# Mutations in a minibinder against a Thermoanaerobacterium diguanylate cyclase

The binder covers a largely hydrophobic surface of a Thermoanaerobacterium diguanylate cyclase, where several strands meet a helix and loops carry charged side chains along the rim. The binder is helical and 88 residues long. All structures and effects described here come from computation, and none is measured.

Target sequence, possibly one domain of the enzyme: MALLICDVDNFKLINDTYGHVTGDTVLAELADILKVNIRRSDTAYRYGGEEFAIIMPNTNFNEAKVAAMRIKNAVEKHYFKTNVTVTVSVGVAVTHYRVSAIDIIIIADKALYIAKKQKNIVVCLEM

Starting binder: MSEEAKKAIRRLKKLNDIFAERGDEEMIEELIFILMTLMSGLRKGLPEAELIKEFVDSLSDEEIENADESTKEKLRKFHKKLKEERRK

Folding the sequences together gives this model.
């Protein structure tokens, strides 16, 4: 199982510059990008304001890394209504055996924290 | 963090330990959704956090410790309810 956590880079700046209506449009477009870039067996949901999670069953480290990179690149290349490049930071955690929800969340959050220091990158951590 | 929130997290942790030991990946996916929504909602003051605290409090200690099909069905129903609330 893999867990991906995506956070919109500089989302406060987007809202401050273009207003909250534009920020909401960016989040809606991001949700659509996630939906078309994941498998039917995968689940994507927004669990916070600018925070998205993707649960990928039966997914190994290499498969999770490829999927996360595809998502990050798709967001970067998308023509958002704001005429500004929008990027995401992605934290990835992968487990090979018995899955603990708490443990996989902790590792994915740690990966995301590292990714957000640089922004527009994927960080993958294996349990 | 409030005592109610701490209690909810402890009870969710108990369910996590039981379902992880059983290898019940469906229920682990449910718990991932609930835990992430709770933690984000607590941090940002979102109404979903309150709904989750109330749901977890509605489960008896026995329902949590047994974590049987009745408990799992309550988790599935709550997940559907929570998703419907977020869309509206």
């Amino acid at each position: 199982m893999a867990l991906l956590i995506c956070d919109v880079d500089n989302f406060k700046l987007i809202n401050d510059t273009y207003g909250h209506v534009t920020g909401d449009t960016v989040l809606a477009e991001l949700a659509d990008i996630l939906k078309v870039n994941i498998r039917r067996s995968d689940t994507a949901y927004r669990y916070g304001g600018e925070e998205f999670a993707i649960i990928m069953p039966n997914t190994n480290f290499n498969e999770a890394k490829v999927a996360a990179m595809r998502i990050k690149n798709a967001v970067e290349k998308h023509y958002f209504k704001t005429n500004v490049t929008v990027t995401v930071s992605v934290g990835v955690a992968v487990t090979h055996y018995r899955v603990s929800a708490i443990d996989i969340i902790i590792i994915a959050d740690k990966a995301l924290y590292i990714a957000k220091k640089q922004k527009n990158i994927v960080v993958c951590l294996e349990m | 963090m409030s005592e109610e929130a701490k209690k909810a997290i402890r009870r969710l942790k108990k369910l996590n330990d039981i379902f992880a030991e059983r290898g019940d990946e469906e229920m682990i996916e449910e718990l991932i959704f609930i835990l992430m929504t709770l933690m984000s909602g607590l941090r940002k003051g979102l109404p979903e956090a309150e709904l989750i605290k109330e749901f977890v409090d509605s489960l008896s200690d026995e329902e949590i410790e047994n974590a049987d099909e009745s408990t799992k069905e309550k988790l599935r129903k709550f997940h559907k309810k929570l998703k419907e609330e977020r869309r509206k």

Binder helix 2 lies across the target's strands, with I32 and M36 in the middle, while helix 1 meets target S100, A101 and I102. Each design is compared with the parent sequence, the best one up to that point. Mutations always refer to the binder.

## N16L

N16L is computed to be strongly unfavorable. In helix 1, the asparagine hydrogen bonds to target S100 and the backbone of A101, and rests against I102. Leucine keeps only a nonpolar contact with A101, and binder I28 and E29 also lose contacts. This start of a target helix probably needs a hydrogen-bonding partner.

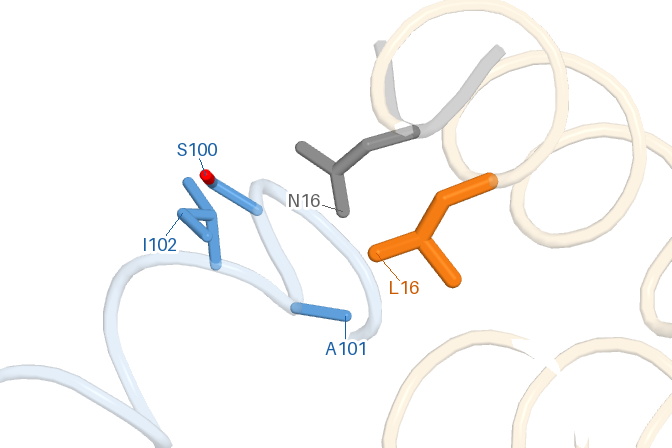
N16L beside target S100, A101 and I102, with the old side chain in gray, the new one in orange and target residues in blue. Throughout, dashed lines are the polar contacts of just the one model drawn; the discussion ignores those that don't recur across predictions.

## S40N

The computed effect of S40N is unfavorable. Both side chains, in helix 2, touch target Y47 and hydrogen bond to its backbone, but only serine also bonds to target E51. That loss may contribute, along with contacts lost at binder N16, I28 and E29.

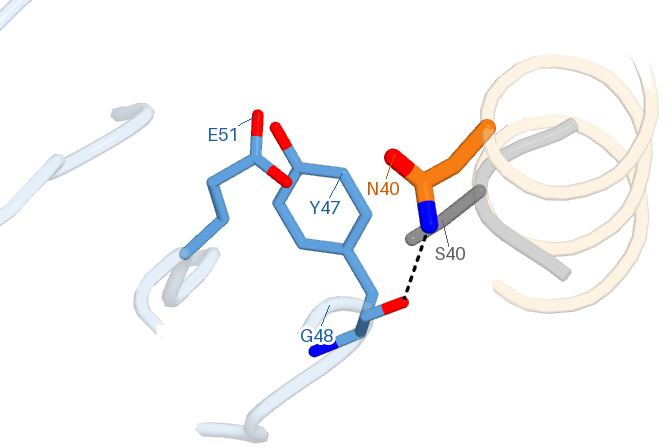
S40N with target Y47, G48 and E51.

## K13E

Reversing a helix 1 charge with K13E is computed to be unfavorable. Glutamate lies against target I102 as lysine does, so the cost may be indirect: nearby binder N16 loses its hydrogen bond to target S100 and its contact with I102.

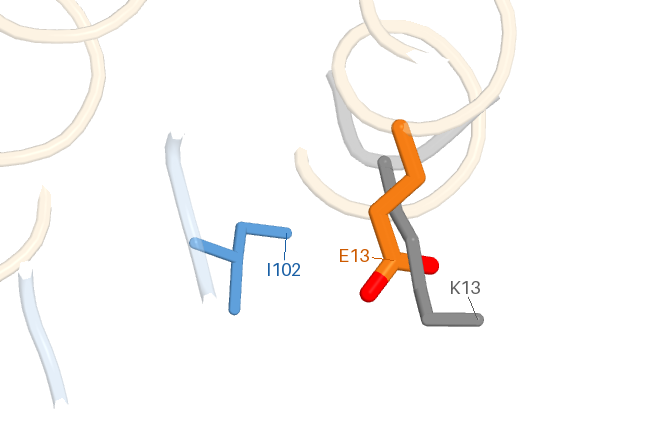
K13E next to target I102.

## E25L

E25L is computed to be favorable. Near the start of helix 2, glutamate only grazes target M1 and V99, whereas leucine settles against both. A nonpolar side chain likely suits these hydrophobic neighbors better than a charge does. This design becomes the parent sequence.

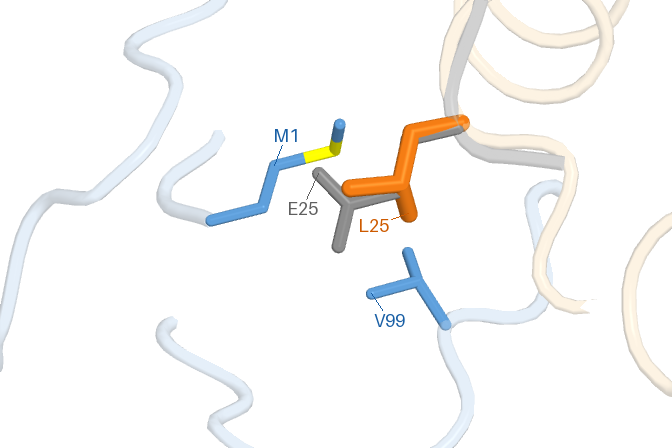
E25L with target M1 and V99.

## A20V + F33T + L35H

Together, A20V + F33T + L35H are computed to be very unfavorable. In the parent sequence, these positions contact target S100, Y45 and I105, respectively. The new complex cannot be modelled reliably, so its contacts are unknown and no single mutation can be blamed.

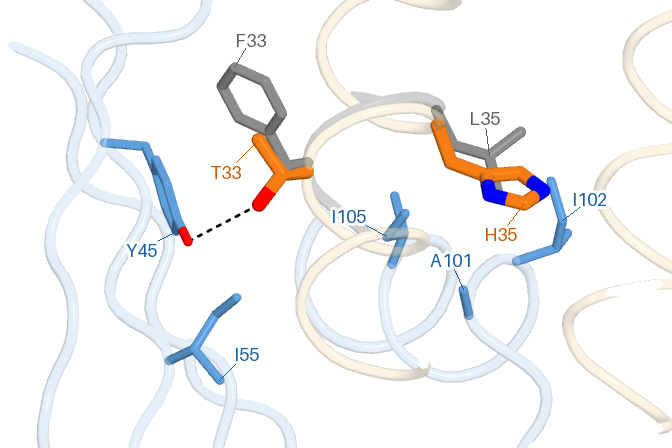
L35H and F33T with target Y45, I55, A101, I102 and I105.

## M36L

M36L is computed to be neutral. Methionine reaches target L3, I5 and A53 in the strands, as well as Y47 and I105. The shorter leucine keeps just Y47 and I105, while binder M39 gains a contact with I105. The deeper reach appears dispensable here, but the parent sequence stays as it is.

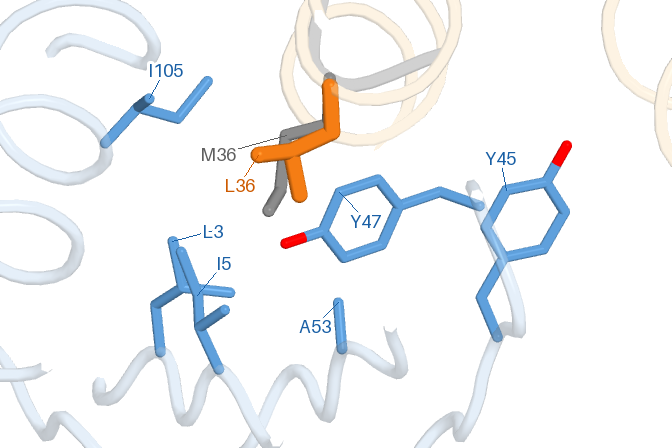
M36L among target L3, I5, Y45, Y47, A53 and I105.

## N16A + S40V + R86Y

The computed effect of N16A + S40V + R86Y is strongly unfavorable. Alanine gives up the hydrogen bonds to target S100 and A101, and valine those to target Y47 and E51. In helix 5, tyrosine only brushes target R46, whose backbone the arginine bonds to. Polar contacts disappear at both ends of the interface, and their separate costs are unknown.

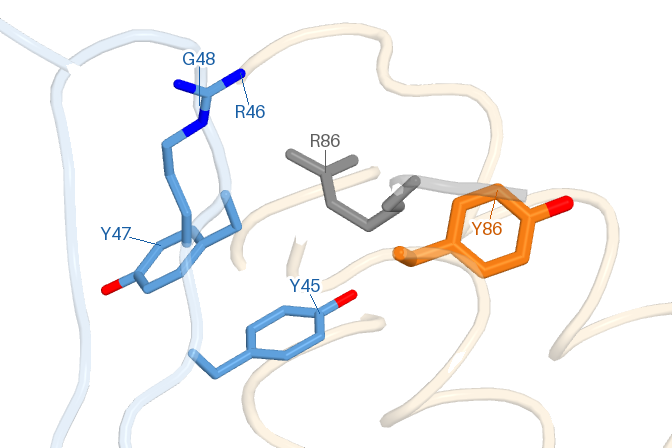
R86Y near target Y45, R46, Y47 and G48.

## K13R + F33M + S40G

K13R + F33M + S40G is computed to be markedly unfavorable. Arginine keeps the contact with target I102. Methionine touches target Y45 and I55, but the backbone hydrogen bond from position 33 to Y45 is gone. Glycine has no lasting target contact, and binder N16 loses its bond to target S100. Any of these losses could contribute.

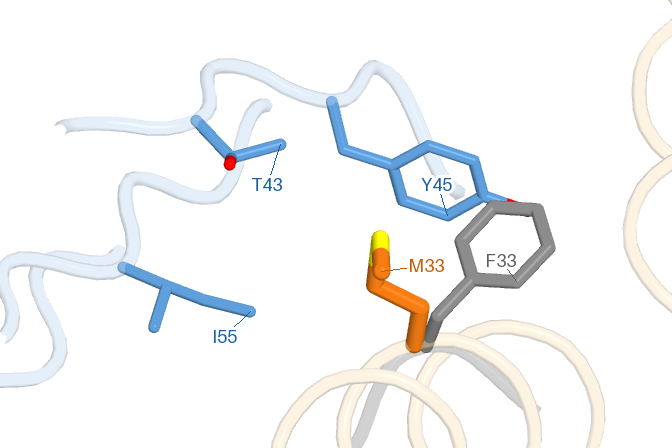
F33M with target T43, Y45 and I55.

## A20I + F33M + L35K

For A20I + F33M + L35K, the computed result is highly unfavorable. Isoleucine extends the contact at position 20 from target S100 to R98 and V99, and methionine again adds I55 while losing the bond to Y45. Lysine still touches target I105, but puts a charge beside a hydrophobic residue. Binder K13 and N16 both leave target I102, so the added contacts may come at the expense of the fit of helix 1.

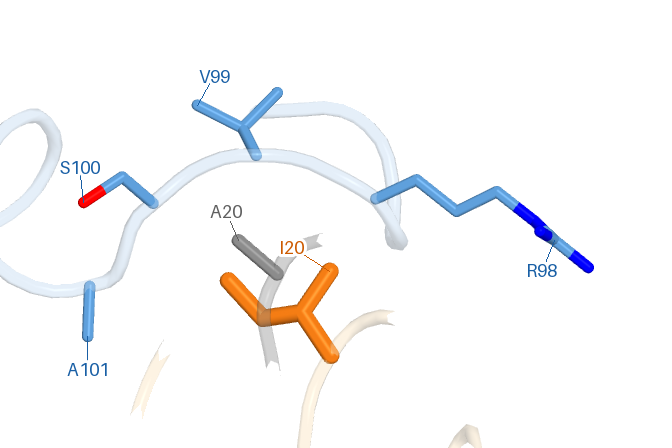
A20I against target R98, V99, S100 and A101.

## E21Y + M36Y + R86H

The combination E21Y + M36Y + R86H is computed to be strongly unfavorable. Y21 gives up a salt bridge with target R98 and finds no steady replacement. Y36 loses target L3 but hydrogen bonds to E51, and H86 keeps the bond to the target R46 backbone. Binder N16 also loses its bond to target S100. The missing salt bridge is just one possible cause.

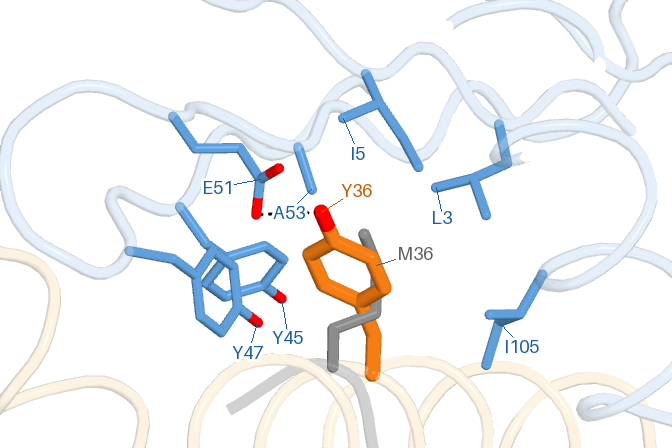
M36Y among target L3, I5, Y45, Y47, E51, A53 and I105.

## S40Y

S40Y is computed to be unfavorable. Tyrosine spreads over target Y47, G48 and E51 and bonds to the G49 backbone, replacing serine's bonds to Y47 and E51. Farther away, binder N16 loses target S100 and I102, and binder L25 loses target V99. The ring may shift the binder enough to loosen the other end.

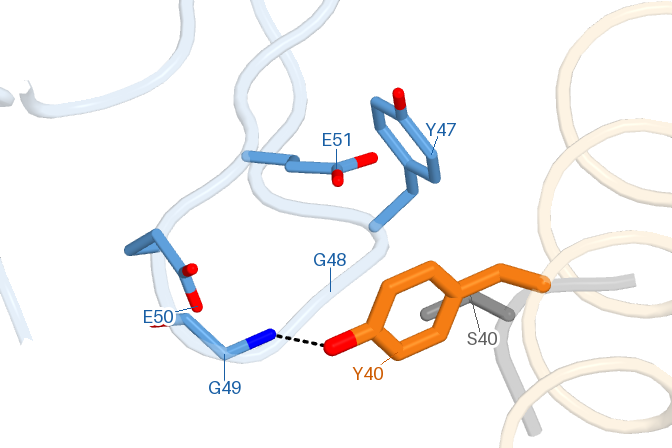
S40Y along target Y47, G48, G49, E50 and E51.

## F33Y

Adding a hydroxyl with F33Y is computed to be very unfavorable. Both the contact with target Y45 and the backbone hydrogen bond to it persist, so the contacts do not explain the result.

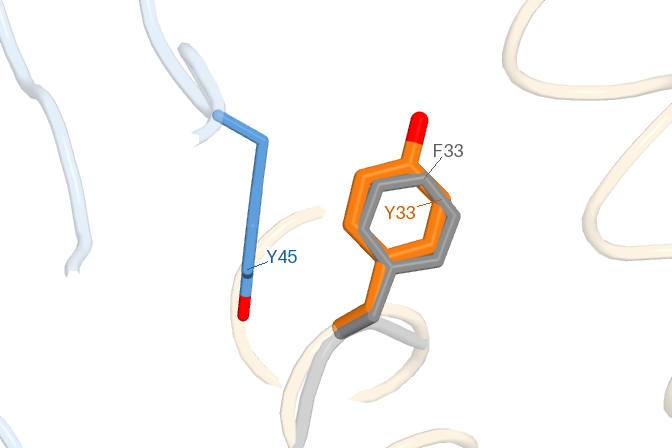
F33Y beside target Y45.

## E21F + I32V + K44L

E21F + I32V + K44L has a large unfavorable computed effect. In the parent sequence, E21 pairs with target R98, K44 pairs with target E50 and E51, and I32 sits among target L3, I55, A101, I104 and I105. The mutations remove both charges and shorten a central side chain. No dependable arrangement of the complex emerges, so their roles cannot be separated.

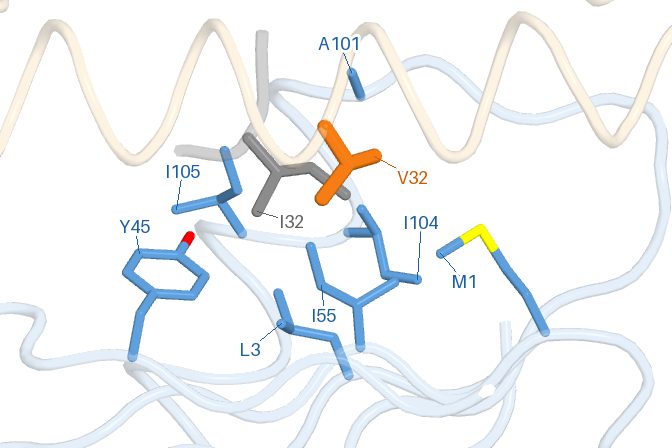
I32V with target M1, L3, Y45, I55, A101, I104 and I105.

## K83A

K83A makes essentially no computed difference and is not carried forward. The helix 5 lysine only skims target T43, and alanine makes no lasting contact. Binder R86 gains a bond to the target G48 backbone, while the salt bridge from binder E21 to target R98 disappears, suggesting that this bridge is not essential.

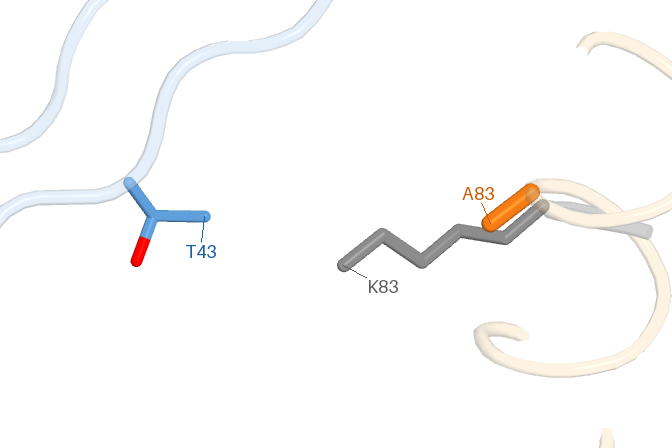
K83A near target T43.

## E29D

Shortening a helix 2 side chain with E29D is computed to be strongly unfavorable. Glutamate lies against target M1 and I55, which aspartate hardly reaches, and binder L25 and I28 both lose target V99. Since the charge is unchanged, the extra methylene probably matters for covering this hydrophobic patch.

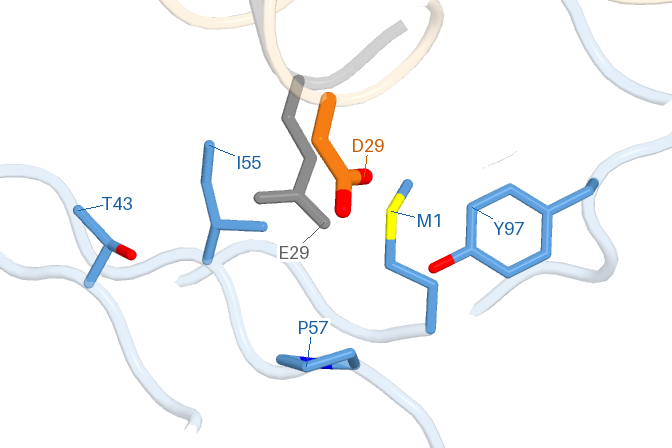
E29D with target M1, T43, I55, P57 and Y97.

## N16D + F33P + M36L

Taken together, N16D + F33P + M36L are computed to be neutral, leaving the parent sequence unchanged. Aspartate keeps the hydrogen bonds to target S100 and A101 and adds one to the I102 backbone. Proline touches target Y45 without the backbone bond, and leucine again contacts just Y47 and I105. Gains at position 16 may offset losses elsewhere, though this design cannot establish that.

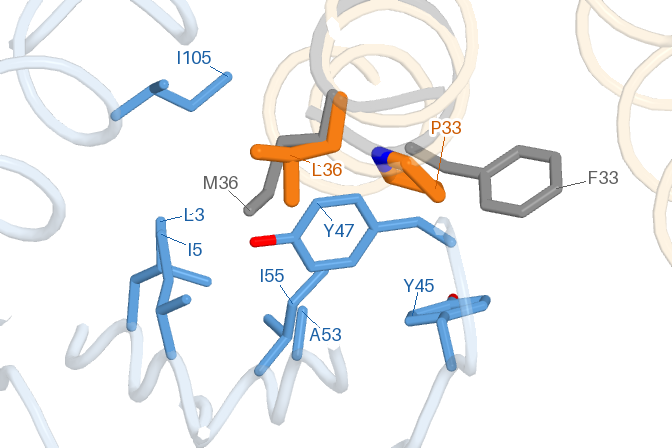
M36L and F33P with target L3, I5, Y45, Y47, A53, I55 and I105.

## I28V + F33Y + R86H

I28V + F33Y + R86H is computed to be highly unfavorable. Isoleucine covers target V99, S100 and A101, whereas valine only grazes V99. Tyrosine touches target Y45 and Y47 without the backbone bond, and histidine retains the bond to target R46. F33Y alone already carries a large penalty, so the other mutations need not be responsible.

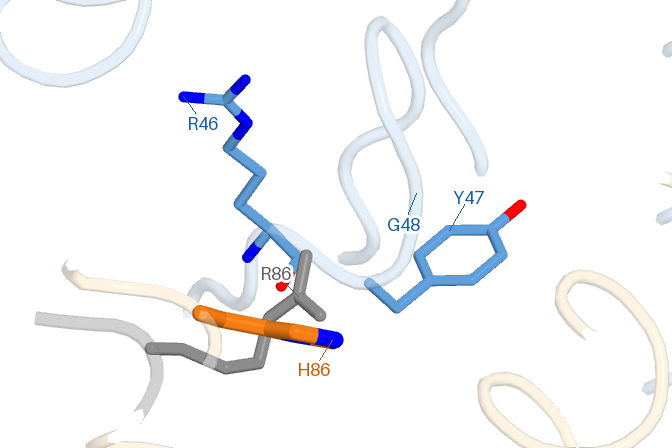
R86H beside target R46, Y47 and G48.

## N16D + L38F + S40Y

The computed effect of N16D + L38F + S40Y is favorable, and this design becomes the parent sequence. Aspartate bonds to target S100 and the backbones of A101 and I102, plausibly because a negative charge suits the exposed amides at the start of a helix. Position 38 has no steady target contact before or after. Y40 covers target Y47, G48 and E51 and bonds to G49, while binder K44 loses its salt bridges with target E50 and E51.

S40Y alone is unfavorable, so its partners matter. D16 may hold helix 1 in place while the ring is accommodated, but an indirect role for F38 remains possible.

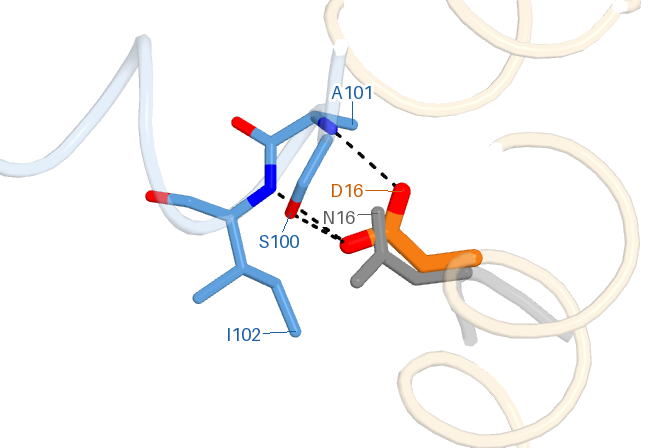
N16D with target S100, A101 and I102.

## What the predictions favor

The best design overall carries N16D + E25L + L38F + S40Y. It is computed to be favorable relative to the start, and its interface is modelled with confidence.

Final binder: MSEEAKKAIRRLKKLDDIFAERGDLEMIEELIFILMTFMYGLRKGLPEAELIKEFVDSLSDEEIENADESTKEKLRKFHKKLKEERRK

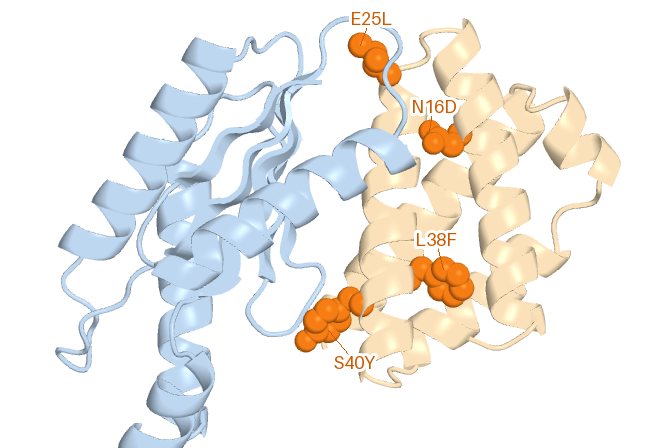
The final complex, with the target in pale blue, the binder in pale orange and side chains that differ from the start as orange spheres.

The predictions favor hydrophobic coverage by helix 2, with polar anchors at its edges. Binder I28, I32, L35 and M36 cover the target's strands and helix, and leucine is tolerated at position 36. Leucine at position 25, against target M1 and V99, is the only mutation computed to be favorable by itself. Position 29 appears to need glutamate's length to reach target M1 and I55.

At the start of the target helix, the predictions favor a small hydrogen bond acceptor at binder position 16, either asparagine or aspartate. At the target's Y47 loop, position 40 does well as serine, or as tyrosine when accompanied by D16 and F38. In the final model, binder D17 and E21 pair with target R98, binder R43 pairs with target E51, and binder R86 bonds to the loop backbone, although none of these is tested alone.

The predictions argue against a nonpolar residue at binder position 16, glutamate at 13, aspartate at 29, tyrosine at 33 and asparagine at 40. Added contacts at one position are not enough on their own, since several unfavorable designs gain them while loosening the hold around target V99 to I102.